# Side-chain swaps in a nanobody against a Pseudomonas immunity protein

A binder at this site has to cover hydrophobic side chains on the target's strands while accommodating charged residues and loops around them. Burying nonpolar surface is generally favorable, but taking water away from a polar group is costly unless the binder supplies a replacement partner. The target is immunity protein 8 of a Pseudomonas polymorphic toxin system, and the binder is a nanobody (VHH).

Target sequence: MSITNPKVIDIWAIPKSAPDSLLLIMVDPLEWGDEAAHSEHLLLLQEKINTYITFIESEEIYSEIPDACGKHLIIRVLGLHELPEQVDWFFKRIIEILHERSIGFDFELKVKEEAPSL

Starting nanobody: DVQLVESGGGLVQPGGSLRLSCAASGFSSSIRTSGWFRQAPGKEREFIGAIDLGTGTPFYAISEKGRFTISRDNSKNTLYLQMNSLRPEDTAVYYCAKSSRSFVEFPGYADYWGQGTLVTVSS

Structure prediction before any mutation:
């Protein structure tokens, strides 16, 4: 479960707040590092996003997740690290491409939380 | 003390259904995620799905193909796994787990594990 395994779909959900939507979620645990490392990180994301688009457009999604029928489909990146401003262009471009295909796309930062007191 | 106790496992024929329960006690309000894993003989522990306790939204791995449903009953502090259309390959020990973190920090971020309940699917 991670963008380092780019040929698989990680997880899906139907949000209670938006029950007519189905999320296809990918997990990005990687630190962004310096600008030299950004290219490789973006290539992993691009490959994973292409896998997700293919899963949707081949209609494999409907045989694997019957509840996806009739839902508004959203691809979500769950990241452990904030996006550097230098990569905003990539995310904006993906939003545009997927919007033309009636597919939602967004990024959600999962802030690390402190372990509970025992 | 913190405890998770699974129940509801057993022998079922292919095509049957089972509902597993996970009773929790001794937990603080810091738990964010509660979910289910399974481990078949000779295989690694596999994530099935989890519920985000803040939103109540369940999340599922693709491999279960929509046959399983996760729900909770907050009044009983109990998590459920409804398994339908069971097949022999669903034979495994099923584990309940809880974490202070989101399930995004997979695997190894479950802070607490139950003892497991065996599900056997066989004719």
């Amino acid at each position: 479960m991670s963008i380092t395994n780019p040929k698989v779909i990680d997880i899906w959900a139907i949000p209670k707040s938006a029950p007519d939507s189905l999320l296809l979620i990918m997990v990005d645990p990687l630190e962004w590092g310096d600008e030299a490392a950004h290219s490789e990180h973006l290539l992993l994301l691009q490959e994973k996003i292409n896998t997700y688009i293919t899963f949707i457009e081949s209609e494999e999604i409907y045989s694997e997740i019957p509840d996806a029928c009739g839902k508004h489909l959203i691809i979500r990146v769950l990241g452990l690290h904030e996006l550097p401003e230098q990569v905003d262009w990539f995310f904006k471009r993906i939003i545009e491409i997927l919007h033309e295909r009636s597919i939602g796309f967004d990024f959600e930062l999962k802030v690390k939380e402190e372990a509970p007191s025992l | 003390d913190v405890q998770l106790v699974e129940s509801g496992g057993g022998l079922v024929q292919p095509g049957g259904s089972l509902r597993l329960s996970c009773a929790a006690s001794g937990f603080s309000s810091s738990i964010r995620t509660s979910g289910w894993f399974r481990q078949a003989p000779g295989k690694e522990r596999e994530f099935i799905g989890a519920i985000d306790l803040g939103t109540g939204t369940p999340f599922y791995a693709i491999s279960e193909k929509g046959r399983f449903t996760i729900s909770r009953d907050n009044s009983k502090n109990t998590l459920y796994l409804q398994m339908n259309s069971l097949r022999p390959e669903d034979t495994a020990v099923y584990y309940c787990a809880k974490s202070s973190r989101s399930f995004v920090e997979f695997p190894g971020y479950a802070d607490y594990w139950g003892q497991g309940t065996l599900v056997t699917v066989s004719s």

Every structure and every effect on binding described here comes from computation rather than experiment. Each variant adds a swap to the incumbent, the best design so far. Numbering is sequential along each chain, not by an antibody scheme, and residues belong to the binder unless marked as the target's.

## 1. S100T

S100, in CDR3, rests against target P116. Is the S100T variant predicted to lose affinity?

No, predicted affinity is about the same. Threonine keeps the hydroxyl and adds a methyl group, but makes no lasting contact with the target. The contact with target P116 therefore seems to be worth little at this position. The starting design remains the incumbent.

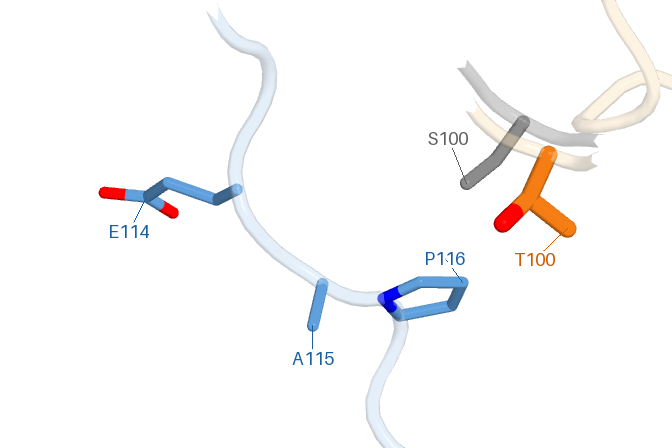
S100T near target E114, A115 and P116, with the old side chain in gray, the new one in orange and target residues in blue. The close-ups each come from a single predicted structure, whose polar contacts are dashed; some don't hold up in repeat predictions, and the text doesn't count them.

## 2. R32K

R32, in CDR1, forms a salt bridge with target E113. What is the predicted effect of R32K on binding?

Positive. Lysine keeps the charge yet only grazes target E113, while F103 gains a contact with target V27. That added hydrophobic packing may outweigh the lost salt bridge, although the link is indirect. R32K is carried forward in the new incumbent.

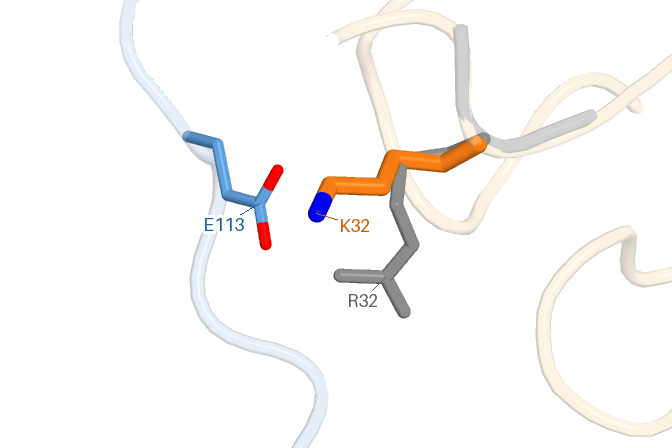
R32K shown with target E113.

## 3. F59L

The ring of F59, in CDR2, lies on target I11 and A13. Should we expect F59L to leave binding intact, or change it?

Expect a change for the worse. Leucine reaches only target I11, and the pose shifts. V104 and E105 gain contacts, but the K65 salt bridge to target E64 disappears, along with packing by F47 and F103. A broad ring probably spans this target strand better than a smaller, branched side chain.

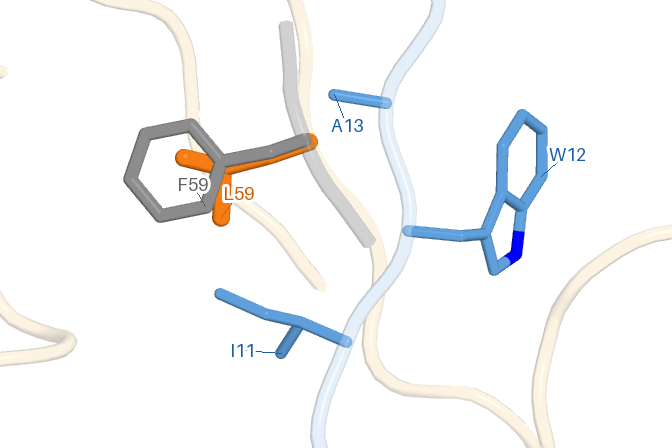
F59L beside target I11, W12 and A13.

## 4. R101M

R101, in CDR3, holds its positive charge near that of target K112. What is the expected binding outcome of R101M?

Probably diminished binding. Methionine removes the like-charge pairing and packs against target K112. Meanwhile, F103 loses its contact with target V27, and E105 gains one there. Trading a nonpolar neighbor for a charged one at that valine may cost more than relieving the repulsion saves.

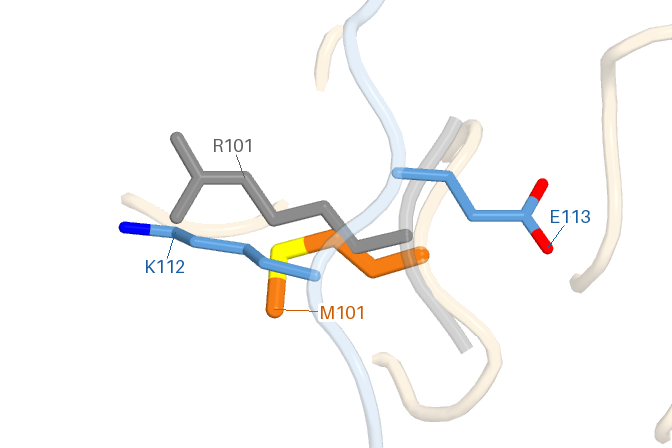
R101M with target K112 and E113.

## 5. S28F

S28, in CDR1, has no consistent contact with the target. Where does the S28F variant stand relative to the incumbent in predicted binding?

Behind it. The new ring finds no partner either. Contacts change in CDR3: F103 leaves target V27, E105 and F106 leave target M1, and others form, including P107 with target M1. The effect may be indirect, as nothing at position 28 explains it.

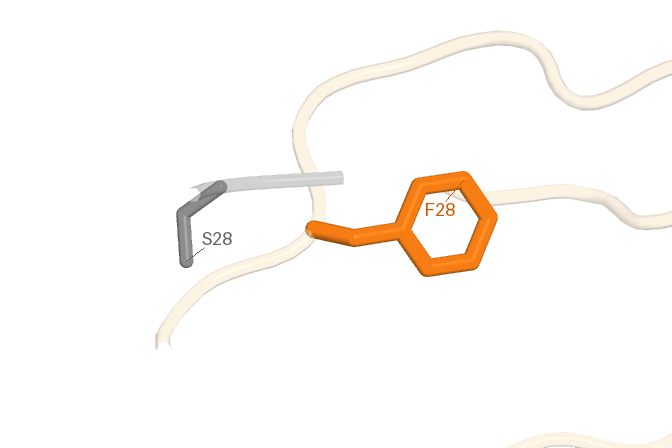
S28F, with the old binder laid onto the new pose and no target residue near enough to draw.

## 6. T57F

T57, in CDR2, makes a hydrogen bond to the backbone of target K16. True or false: the T57F variant is predicted to bind less tightly than the incumbent.

True, and by a wide margin. The variant cannot be placed reliably on the target, so its contacts are unknown. Phenylalanine has no hydroxyl and needs much more room, and either difference could disturb a close approach to the target backbone.

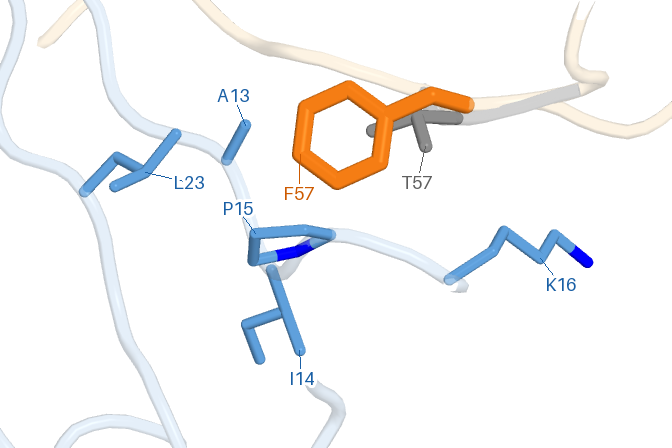
The T57F variant laid onto the earlier design's pose, with target A13, I14, P15, K16 and L23.

## 7. F106L

F106, in CDR3, sits against target M1 and V27. Does the F106L variant lose affinity in the model?

Yes, much of the modelled affinity is lost, and no trustworthy bound arrangement emerges. Leucine is still hydrophobic, so nonpolar character alone appears insufficient. The reach or flat shape of the ring may be what suits this patch.

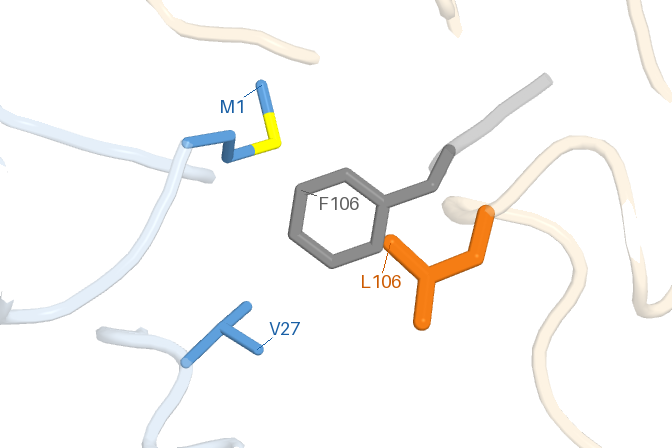
F106L next to target M1 and V27.

## 8. F106I

F106I replaces the same ring, which touches target M1 and V27, with a side chain branched close to the backbone. What is its computed effect on binding?

Negative, and strongly so. Isoleucine keeps no stable hold on the target. Together with the leucine result, this suggests that smaller aliphatic groups cannot do the ring's job, whether that is covering the target or supporting the shape of CDR3.

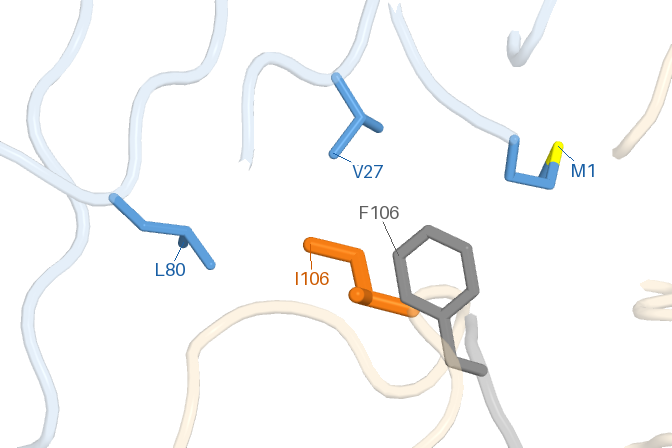
F106I with target M1, V27 and L80.

## 9. G56Y

In the incumbent, G56 of CDR2 just brushes target K16. Should we expect G56Y to preserve binding, or alter it?

Alter it, with a large predicted loss. The model gives no dependable placement for this variant. Glycine permits backbone angles that other residues resist and takes up minimal space, so tyrosine may distort the loop or crowd the target.

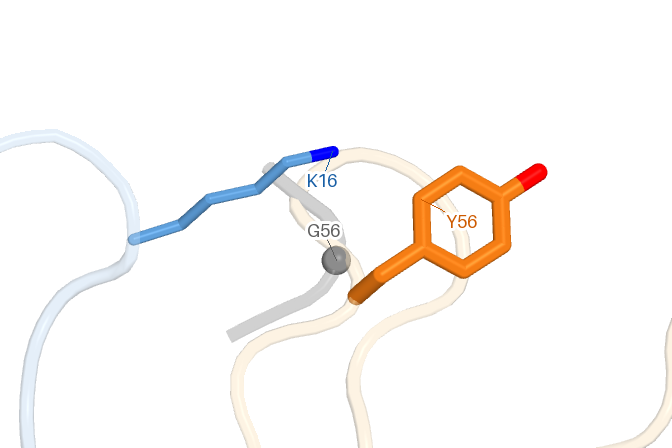
G56Y shown with target K16.

## 10. Y112F

Y112, at the end of CDR3, makes no persistent target contact in the incumbent. What binding outcome is expected from Y112F?

Probably weaker binding. Phenylalanine, which lacks only the hydroxyl, makes no lasting contact either. Elsewhere, F47 parts from target I11, I62 from target F55, and R101 from target K112. The hydroxyl might help organize the binder itself, but the contacts do not establish a cause.

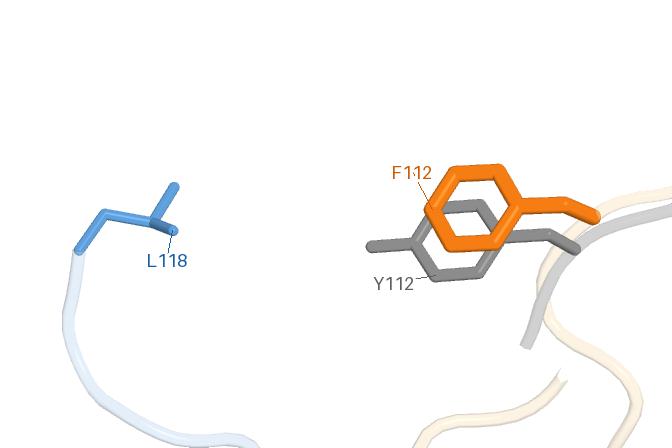
Y112F alongside target L118.

## 11. P58W

P58, in CDR2, lightly touches target A13, I14 and K16. How does the P58W variant rank against the incumbent in predicted binding?

Far behind it, with a bound position too uncertain to interpret. Proline restricts the backbone between T57 and F59, both of which contact the target. Tryptophan lifts that restriction and adds a bulky double ring, which could plausibly displace both neighbors.

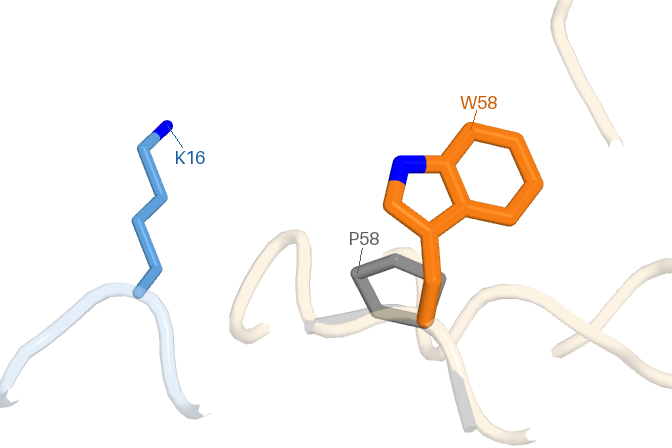
P58W near target K16.

## 12. G56R

G56R puts a long, positively charged side chain where glycine skims target K16. True or false: this variant is expected to bind less tightly than the incumbent.

True, the expected binding is far weaker, and no reliable complex is found. Repulsion from target K16 could contribute. However, uncharged tyrosine also fares badly here, so a need for glycine's small size or backbone freedom better fits both variants.

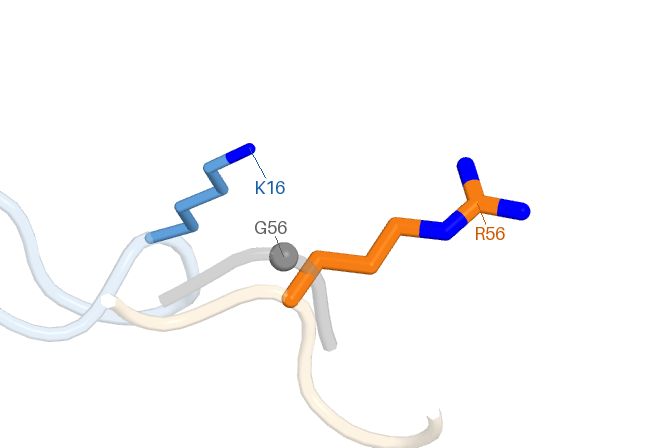
G56R beside target K16.

## 13. S30K

S30, in CDR1, lies against target P116. Is the S30K variant predicted to give up affinity?

Yes, predicted affinity falls. Lysine makes only a glancing contact with target S117. F59 also loses target I11, F103 loses target V27, and R101 moves away from target K112. The longer side chain may fit poorly by the target's tail and loosen packing farther away.

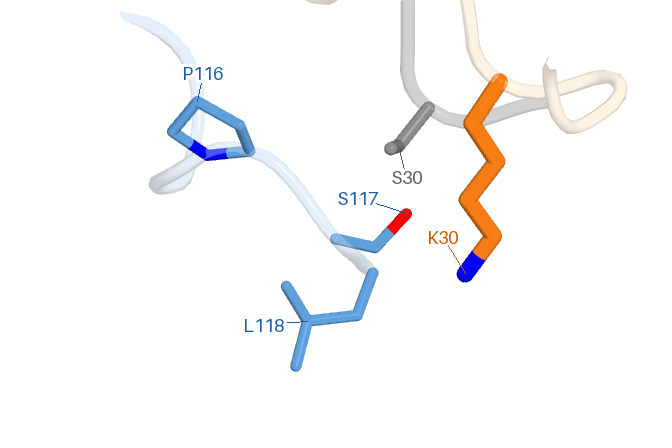
S30K with target P116, S117 and L118.

## 14. T55E

T55, in CDR2, makes marginal contact with target K16. What is the modelled effect of T55E on binding?

Positive. Glutamate touches target K16 and S17 only lightly, and the pose shifts. V104, E105 and P107 gain packing on target V27, L80 and M1, respectively, while F47, F59 and I62 lose it on target I11, A13 and F55. A negative charge may suit the nearby target lysine, but no salt bridge appears, and the repacking could matter as much. T55E joins R32K in the incumbent.

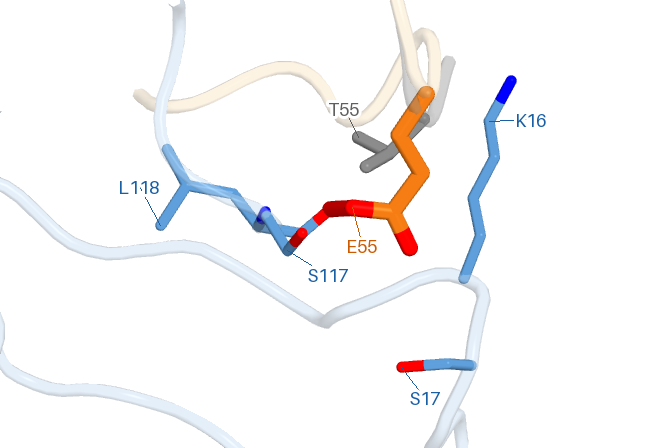
T55E among target K16, S17, S117 and L118.

## 15. S102N

S102, in CDR3, is only just in contact with target K110. Should we expect S102N to leave binding as it is, or change it?

Expect a change for the better. Asparagine also just reaches target K110, so the local contact does not explain the gain. Elsewhere, L53 settles onto target I25, and I62 trades target W12 for target F55 and E64. The amide may favor a loop shape that seats the rest of the binder better. The incumbent now carries R32K/T55E/S102N.

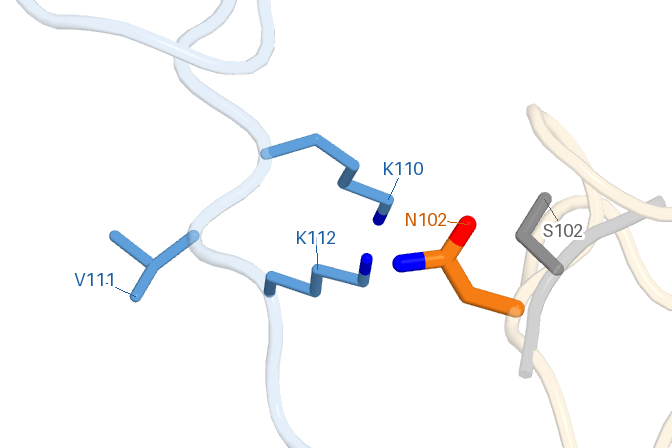
S102N next to target K110, V111 and K112.

## 16. F103L

In this incumbent, F103 of CDR3 merely grazes target M1. What is the expected binding outcome of F103L?

Probably greatly diminished binding. Leucine has no steady partner, and the binder shifts on the target. E55, T57 and F106 gain contacts, but the A61 backbone hydrogen bond to target W12 is lost, as is packing of L53 on target I25 and I62 on target E64. Despite its slight direct contact, the ring may brace the binding surface.

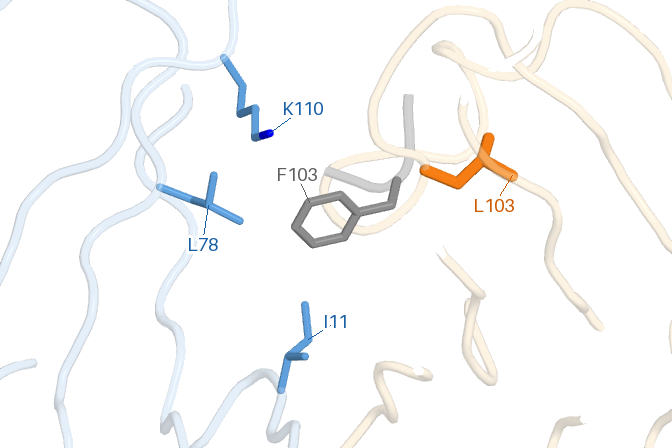
F103L with target I11, L78 and K110.

## 17. T57E

T57 still forms its hydrogen bond to the backbone of target K16. Where does the T57E variant stand against the incumbent in computed binding?

Far behind it. Glutamate lies against target P15 and K16 without that hydrogen bond. New contacts, including a salt bridge from D52 to target K110, come with the loss of L53 packing on target I25 and I62 on target F55. Since phenylalanine also does poorly, this position probably calls for a small hydrogen-bond donor.

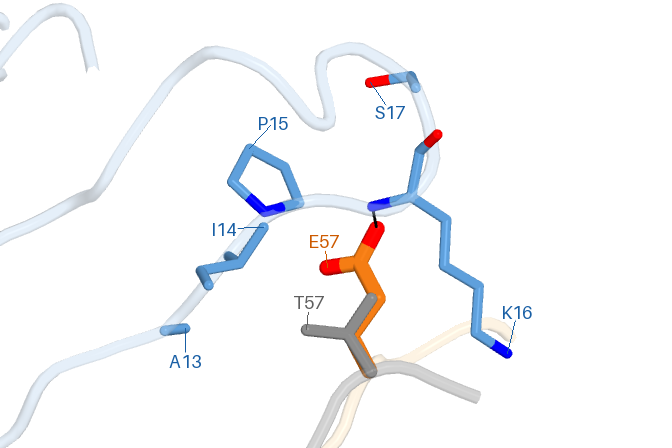
T57E beside target A13, I14, P15, K16 and S17.

## What this target wants from a binder

The best design overall is R32K/T55E/S102N. Its predicted binding is far better than that of the start, and its interface is modelled with confidence.

Final sequence: DVQLVESGGGLVQPGGSLRLSCAASGFSSSIKTSGWFRQAPGKEREFIGAIDLGEGTPFYAISEKGRFTISRDNSKNTLYLQMNSLRPEDTAVYYCAKSSRNFVEFPGYADYWGQGTLVTVSS

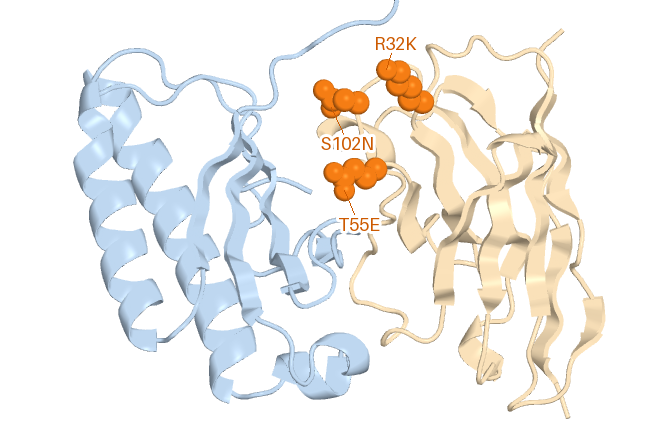
The whole final complex, with the target in pale blue, the binder in pale orange and side chains that differ from the start as orange spheres.

CDR2 and the adjoining framework carry most of the modelled interface. T57 hydrogen-bonds to the backbone of target K16. Y60 and A61 use their backbones to bond with target W12, against which Y60 also packs. Around them, L53 covers target I25, F59 covers target I11, I62 nestles among target I9, F55, E64 and I65, and K65 meets target E64. From CDR3, V104 and P107 add nonpolar contacts with target L78 and M1.

The predictions favor keeping glycine at 56, threonine at 57 and proline at 58, with aromatic rings at 59, 103 and 106. They favor polar swaps at lightly touching positions: lysine at 32, glutamate at 55 and asparagine at 102. They disfavor larger side chains at 56 to 58 and smaller aliphatic replacements for those rings, as well as S28F, S30K, R101M and Y112F. Several of these residues hardly touch the target, so sparse contact alone is a poor reason to treat a side chain as dispensable.